Redesigning an antibody against a bacterial acylphosphatase

Let me start with a tryptophan. It sat on a helix of our target, an acylphosphatase from Gammaproteobacteria, one of a family of small enzymes that cleave acyl phosphates. Around it lay several acidic side chains, a greasy helix face and the edge of a strand. The binder was an antibody Fv. I'll write H: and L: for its heavy and light chains; residues without a prefix belong to the target. Numbering simply runs along each chain as shown. Everything here, structures and outcomes alike, was computed by prediction at the binding interface, not measured at the bench.

Target: MTKRTIRVRVSGHVQGVGYREFVRRHAERWGLTGHAINQDDGAVEVIACGEATAIAELIDLLWEGPPAADVIEVSVEEATLIAPASFTTS

Starting design: VH: EVKLLESGPGLVAPSESLSITCTISGFEKRIRFFSWIRQPPGKGLEWLGVIFGKDRTAFNSLFKSRLSITRDNSKSQVFLEMDSLQTDDTAMYYCAKSKGFTVFPYWGQGTSVTVSS VL: EIVMTQSPKFMSTSIGDRVNITCKATQNVIFFLTWYQQKPGQSPQALIFLGDDRYTGVPARFTGSGSGTDFTLTINNVKSEDLADYFCLQNYKTPKTFGSGTKLEIK

Modelled complex:
């Protein structure tokens, strides 16, 4: 049982295509907390905290995205942030 | 259960091209991640590249100028093409179905390719 | 690219022993490290993913540990069927890179 926190930057055509809600639904299903936030430059920032297996599942999902998305890059960084209580979007 | 079978030419002359077919059997119609990996005789594994999503690809930069990965979903096949082969391209070539970029749970048995005059 | 330095290259051990195989990465790979077993004449099989999670069907005597740059595969109570080559893989950044391998021999 290993809880981890990562920060991910997703670039491509990922805003205005349902990306954040797609991420939120799957994150909640897998018991992850964190957020998905649109960035000013067109990217989406994802913070995910939870079991390492669930985080890996989420990272793989981030590459796929919802049907209208066109993901170019998924950049993962180790995060030191305190785990949030839920998964949110903004 | 997913099964993968590689089929290739066996012997290739130097400077010529290699074409390998990976045939996938089992269930799944969704977008898939398929990687090519090789293992030179007595040596370790080398990741060559992946095809995923809407036929997007990513390649190992050491091989990028010589590689092409394509697929034909109607035949459940993925193709590796490599140009300008040299003797050090001799290896066992594997296709692997991955779950995204993080795990390679299903590997084929491999197909041996020898580059020799 | 991220270089994976694996040690030892060769290990000879006895049934019942405990074996440690290490991989060191030149850059932080967080926990994105997979251990593979390759028995003679076979393709690689995944043992441990995400640093410490066992694949379905892998015996509990195989354990993974570590994070960041230093990772260890531990085989407790070695059995004759553990004769194989063992590889680590970093699957954090492209190109994905493998360790050079460890050949485990059973006395």
């Amino acid at each position: 049982m290993t809880k981890r926190t990562i920060r991910v930057r997703v670039s491509g055509h990922v805003q205005g295509v349902g990306y954040r809600e797609f991420v939120r639904r799957h994150a909640e299903r897998w018991g992850l907390t964190g957020h998905a936030i649109n960035q000013d430059d067109g990217a989406v920032e994802v913070i995910a905290c939870g079991e390492a297996t669930a985080i890996a599942e989420l990272i793989d999902l981030l590459w796929e995205g919802p049907p209208a998305a066109d993901v170019i890059e998924v950049s993962v960084e180790e995060a030191t942030l305190i785990a949030p209580a839920s998964f949110t979007t903004s | 259960e997913v099964k993968l079978l590689e089929s290739g030419p066996g012997l290739v002359a130097p400077s010529e091209s290699l074409s390998i077919t990976c045939t996938i059997s089992g269930f799944e119609k969704r977008i898939r991640f398929f990687s090519w990996i090789r293992q030179p005789p007595g040596k370790g594994l080398e990741w060559l590249g992946v095809i995923f999503g809407k036929d997007r690809t990513a390649f190992n930069s050491l091989f990028k100028s010589r590689l092409s990965i394509t697929r034909d979903n109607s035949k459940s096949q993925v193709f590796l093409e490599m140009d300008s082969l040299q003797t050090d391209d001799t290896a066992m070539y594997y296709c692997a179905k991955s779950k995204g970029f993080t795990v390679f749970p299903y590997w084929g048995q491999g197909t041996s390719v020898t580059v020799s005059s | 690219e991220i270089v994976m330095t694996q040690s030892p290259k060769f290990m000879s051990t006895s049934i019942g022993d405990r074996v440690n195989i290490t991989c060191k990465a030149t850059q932080n790979v967080i926990f994105f490290l997979t251990w593979y077993q390759q028995k003679p004449g076979q393709s690689p099989q995944a043992l441990i993913f995400l640093g410490d999670d066992r694949y379905t069907g892998v015996p509990a005597r195989f354990t993974g540990s570590g994070s960041g740059t230093d990772f260890t595969l531990t085989i407790n109570n070695v059995k004759s069927e553990d004769l194989a080559d063992y590889f680590c893989l970093q699957n954090y950044k492209t190109p994905k890179t493998f360790g050079s391998g460890t050949k485990l021999e059973i006395k």

That tryptophan was Trp63. In the starting model H:Phe33, H:Phe52 and H:Phe101 all packed against it, while the light chain covered the helix around Ala52 and the strand near Val76. Each round mutated the parent sequence, meaning the best design so far.

1. Round one was H:F101H. The old phenylalanine, in CDR-H3, packed on Trp63. I'd call H:F101H neutral for predicted binding, so the parent sequence stayed as it was. The histidine still packed on Trp63, probably because its ring is also flat and aromatic.

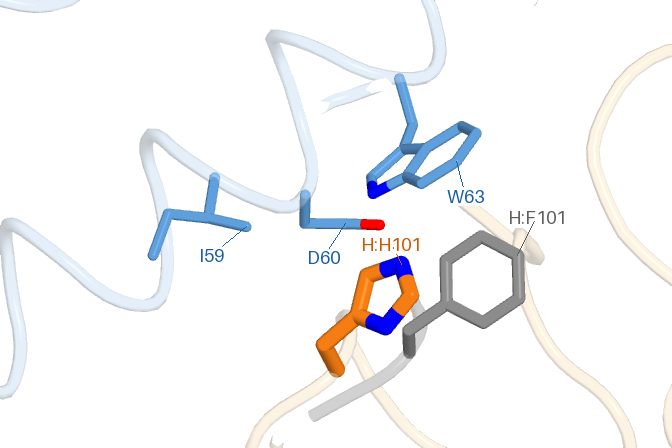
H:F101H, with the old side chain in gray, the new one in orange, and the target's Ile59, Asp60 and Trp63 in blue. These views use one predicted model apiece and draw its polar contacts as dashes; the description keeps to bonds found in a majority of the models.

2. Round two paired H:F101H with a CDR-H2 mutation, as H:F52R/F101H. Both phenylalanines packed on Trp63. Were the binder to take on H:F52R/F101H, the model expected an improvement in binding, and the pair became the parent sequence. H:Arg52 kept the Trp63 packing and added a hydrogen bond to the backbone of Val71. Since H:F101H alone had been neutral, the gain probably came from arginine, which can stack and hydrogen-bond at once.

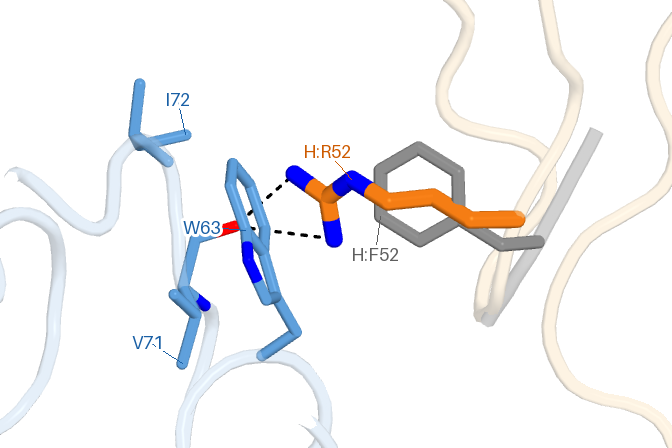
H:F52R beside Trp63, Val71 and Ile72 of the target.

3. Round three was H:R52Y/K54Y with L:F32V. H:Arg52 held Trp63 and the Val71 backbone, H:Lys54 hydrogen-bonded to the backbone of Pro67 and Ala69, and L:Phe32 packed on Ile59. Against the target, the triple variant was predicted to perform far worse than the running best, and it was dropped. None of the three new side chains could be placed reliably, so the contacts don't show which one did the harm.

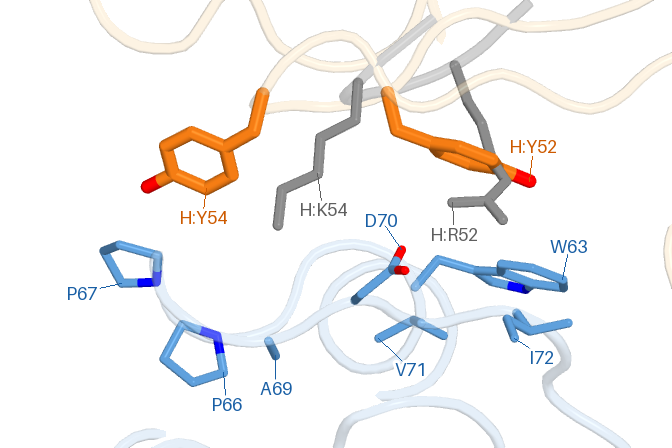
H:R52Y and H:K54Y near Trp63, Pro66, Pro67, Ala69, Asp70, Val71 and Ile72 of the target.

4. Round four combined H:R52S with L:I30V. The arginine had the contacts just described; L:Ile30, in CDR-L1, packed on Glu77 and Glu78. H:R52S/L:I30V on the binder: predicted binding far down vs. the running best, so the parent sequence stood. L:Val30 kept both glutamate contacts, while H:Ser52 held nothing steadily. Serine is probably too short to replace arginine there, though the pair was never split.

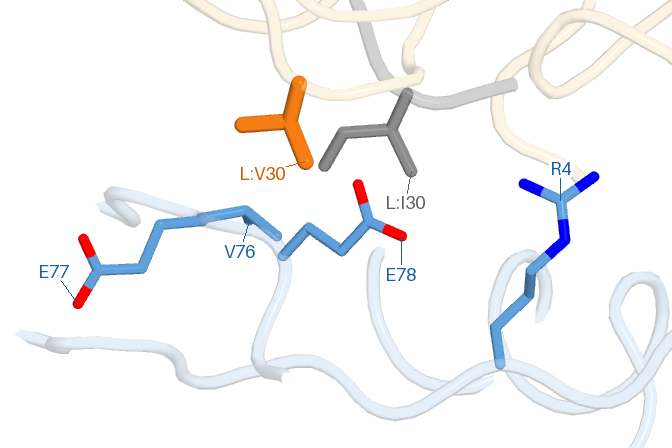
L:I30V near Arg4, Val76, Glu77 and Glu78 of the target.

5. Round five went to the light chain with L:F31P/L50N. L:Phe31 packed on Arg4 and Ala52, and L:Leu50 on Thr53 and Ala56. In the model, L:F31P/L50N greatly weakened binding to the target, and it was not kept. Proline held on to Arg4 but lost Ala52, and asparagine made only marginal contact with the helix. A smaller side chain and a polar one probably suited this greasy surface poorly.

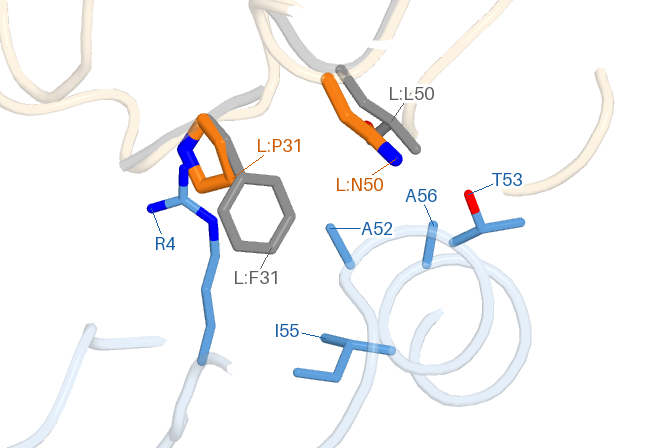
L:F31P and L:L50N near Arg4, Ala52, Thr53, Ile55 and Ala56 of the target.

6. Round six was H:G53A/A58Q, at two CDR-H2 positions with no steady contact with the target. The predicted effect of H:G53A/A58Q on binding was neutral, and the parent sequence carried on. H:Ala53 now packed on Glu64 and H:Gln58 just reached Trp63. Such small additions at the rim were probably worth little.

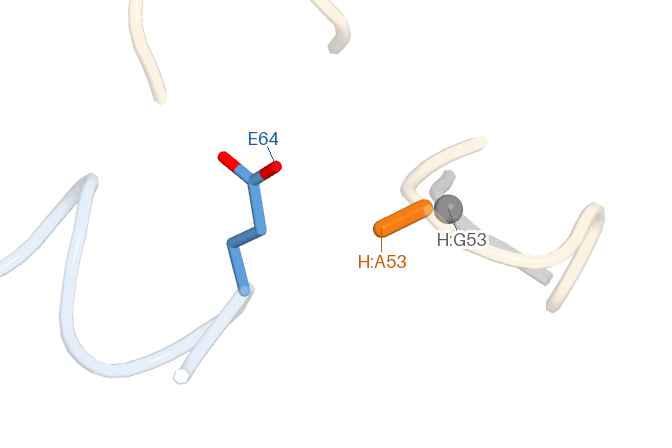
H:G53A beside Glu64 of the target.

7. Round seven was H:R32Q/F33D with L:F31V. H:Arg32 lay lightly against Asp60 and Leu61, H:Phe33 packed on Trp63, and L:Phe31 covered Arg4 and Ala52. I'd call this triple a heavy loser for binding the target, by prediction, and it went no further. H:Gln32 and H:Asp33 held nothing steadily, and L:Val31 only grazed Arg4. An acid facing Trp63 and its acidic neighbors was probably unwelcome, but the three effects can't be separated.

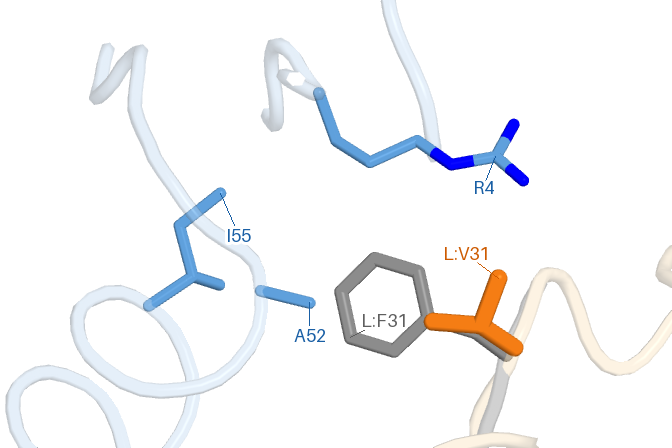
L:F31V near Arg4, Ala52 and Ile55 of the target.

8. Round eight was H:R32H with L:N28Q/F32L. H:Arg32 had its light contacts with Asp60 and Leu61, L:Asn28 sat close to Glu78, and L:Phe32 packed on Ile59. Were the binder to take on all three, the predicted result would be a loss of binding, so the parent sequence was retained. H:His32 shifted to a faint touch on Glu64, L:Gln28 lost its contact, and L:Leu32 met Ile59 only loosely. Leucine probably covers less surface than phenylalanine, but the share of each mutation is unknown.

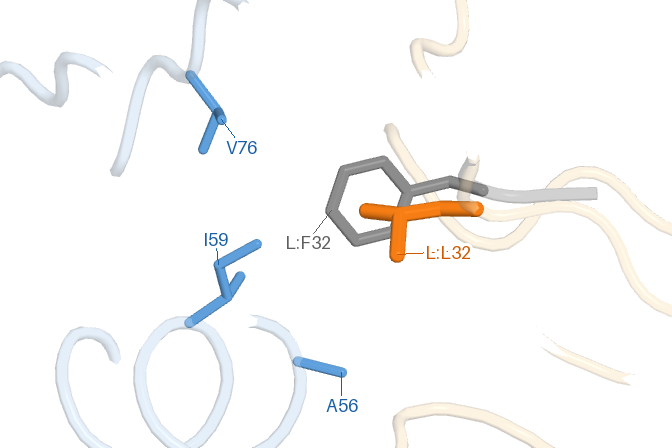
L:F32L near Ala56, Ile59 and Val76 of the target.

9. Round nine was H:R30N with L:F31N/Y92E. H:Arg30 lay near Glu64, L:Phe31 packed on Arg4 and Ala52, and L:Tyr92 packed on Val76 and hydrogen-bonded to its backbone. Against the target, this variant was predicted to perform far worse than the running best, and it was set aside. No new side chain settled into a dependable position. Polar asparagine and charged glutamate were probably poor stand-ins for aromatic rings on greasy neighbors.

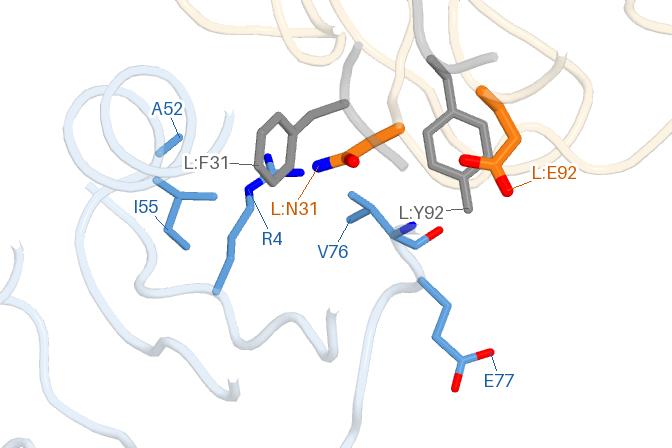
L:F31N and L:Y92E near Arg4, Ala52, Ile55, Val76 and Glu77 of the target.

10. Round ten was H:D55G/K99E with L:Y92I. H:Asp55 touched nothing steadily, H:Lys99 just reached Asp60, and L:Tyr92 had the Val76 contacts above. H:D55G/K99E with L:Y92I on the binder: predicted binding up vs. the running best, and the trio was carried forward. L:Ile92 still packed on Val76 without the hydrogen bond, a plausible greasy match. H:Gly55 and H:Glu99 made no steady contact, and H:Lys54 gained the backbones of Glu64 and Pro66. Which mutation mattered most was not resolved.

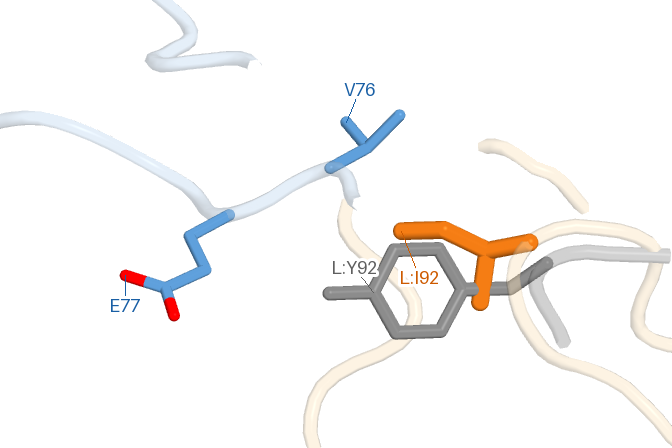
L:Y92I beside Val76 and Glu77 of the target.

11. Round eleven was H:R56I alone. H:Arg56, in CDR-H2, made a salt bridge with Asp70 and packed on Ile72. The model had H:R56I weakening binding to the target, so the parent sequence stood. Isoleucine merely brushed Asp70 and Val71. Having no charge, it could not replace the salt bridge, which probably explains the drop.

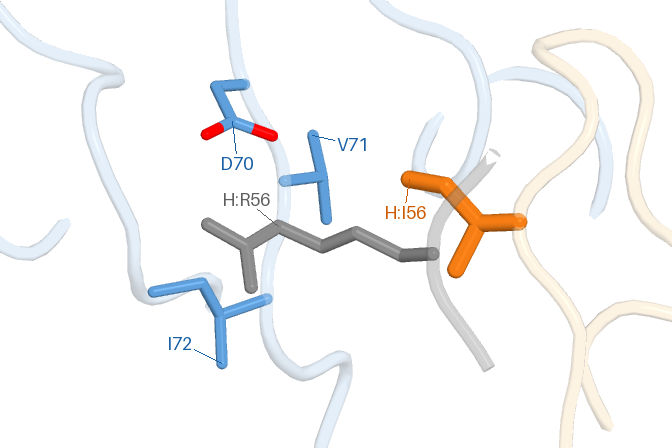
H:R56I near Asp70, Val71 and Ile72 of the target.

12. Round twelve was H:R32Y/K54V. H:Arg32 touched Asp60 and Leu61 lightly, and H:Lys54 hydrogen-bonded to the backbone of Glu64, Pro66 and Ala69. The predicted effect of H:R32Y/K54V on binding was strongly negative, and it was rejected. H:Tyr32 lost its contacts and H:Val54 only skimmed Glu64. Valine's side chain cannot hydrogen-bond, a likely part of the loss.

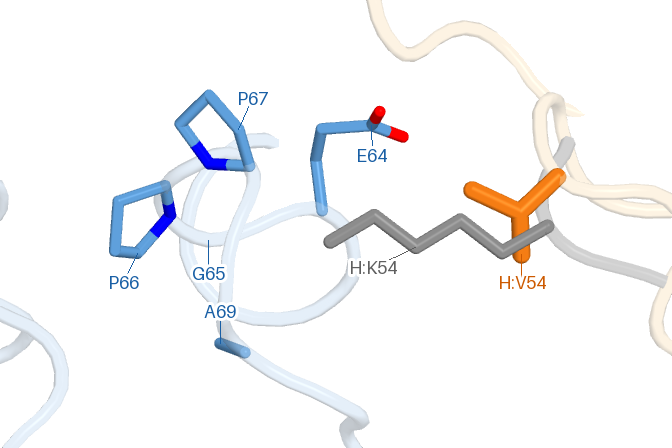
H:K54V near Glu64, Gly65, Pro66, Pro67 and Ala69 of the target.

13. Round thirteen was H:I31K, in CDR-H1, where isoleucine had no steady contact. I'd call H:I31K neutral for binding the target, as predicted, and the parent sequence was unchanged. Lysine found no steady partner either, which probably explains the flat result, although the backbone hydrogen bond from H:Gly100 to Asp60 disappeared.

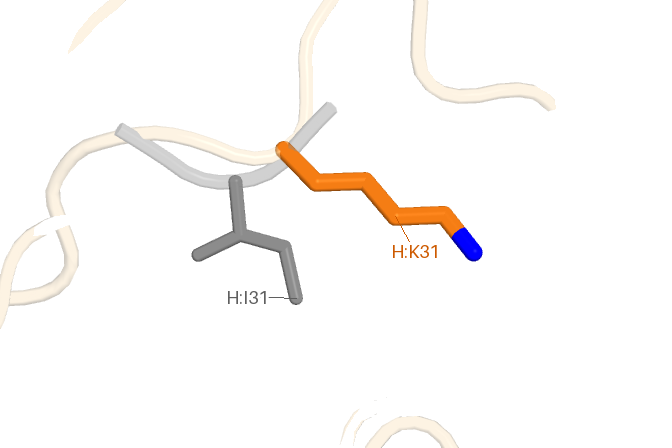
H:I31K, with no target residue close enough to be drawn.

14. Round fourteen was H:R52F with L:I30Q. H:Arg52 packed on Trp63 and hydrogen-bonded to the backbone of Trp63 and Val71; L:Ile30 packed on Glu77 and Glu78. Were the binder to take on H:R52F/L:I30Q, the expected result would be a large loss of binding, and it was discarded. H:Phe52 kept Trp63 but not the hydrogen bonds. L:Gln30 kept its packing and even added hydrogen bonds to the backbone of Val76 and Glu78. Losing arginine's polar contacts probably hurt, though the two mutations came together.

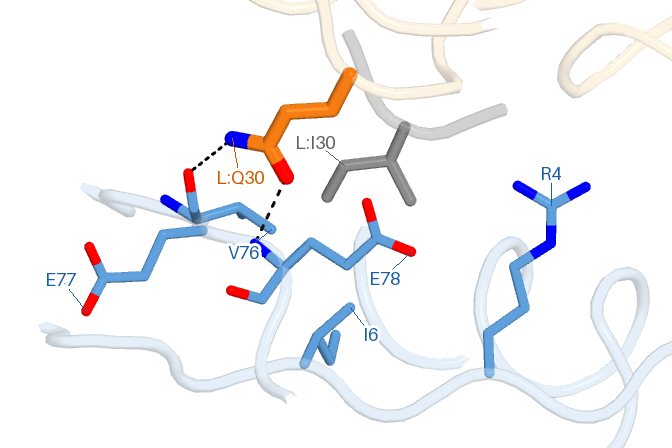
L:I30Q near Arg4, Ile6, Val76, Glu77 and Glu78 of the target.

15. Round fifteen was L:D53H, in CDR-L2, where the aspartate made slight contact with Thr53. Against the target, the L:D53H variant was predicted to perform better than the running best, and it became the parent sequence. Histidine packed on Thr53, probably because its ring offers more surface. Elsewhere H:Arg32 formed a salt bridge with Asp60.

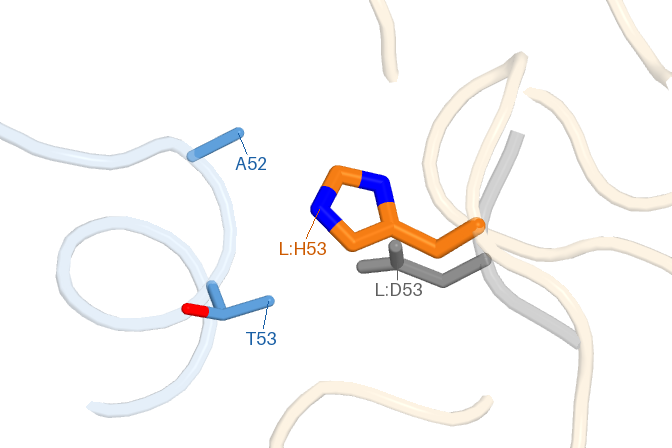
L:D53H beside Ala52 and Thr53 of the target.

That last variant was the best of the series, and predicted to bind far better than the starting design.

Final design: VH: EVKLLESGPGLVAPSESLSITCTISGFEKRIRFFSWIRQPPGKGLEWLGVIRGKGRTAFNSLFKSRLSITRDNSKSQVFLEMDSLQTDDTAMYYCAKSEGHTVFPYWGQGTSVTVSS VL: EIVMTQSPKFMSTSIGDRVNITCKATQNVIFFLTWYQQKPGQSPQALIFLGDHRYTGVPARFTGSGSGTDFTLTINNVKSEDLADYFCLQNIKTPKTFGSGTKLEIK

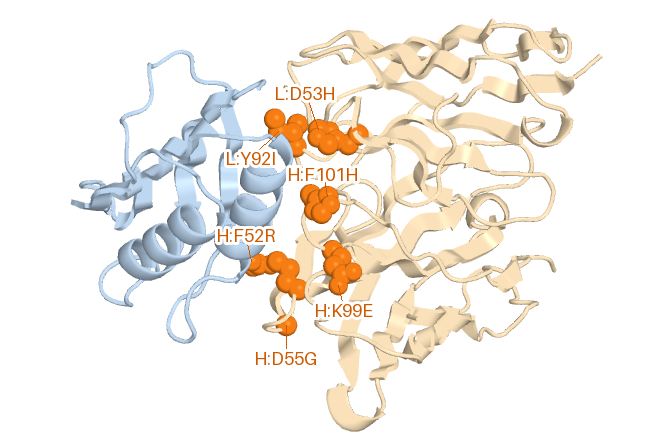
The whole final complex, with the target in pale blue, the binder in pale orange, and the side chains that differ from the start as orange spheres.

So what did this target want, as far as the predictions go? Around Trp63 and the loop after it, they favored long, basic side chains. H:Arg52 could pack on the tryptophan and reach backbone, and tyrosine, serine and phenylalanine there all appeared in losing combinations. H:Arg56 answered Asp70, and its loss was tested alone. H:Lys54 reached the loop backbone, and H:Arg32 faced Asp60 and Glu64; replacements for both lost, but always in company. H:Phe33 still covered Trp63, and an acid there is best avoided.

On the light chain, the predictions favored greasy bulk: phenylalanine at L:31 and L:32, leucine at L:50, and isoleucine at L:92, where glutamate came with a large loss. Those too were tested only in combinations. L:His53, tested alone, improved on aspartate. Positions such as H:31, H:53 and H:58 seemed to matter little. The thing to avoid was trading a basic or greasy anchor for something short, polar or acidic.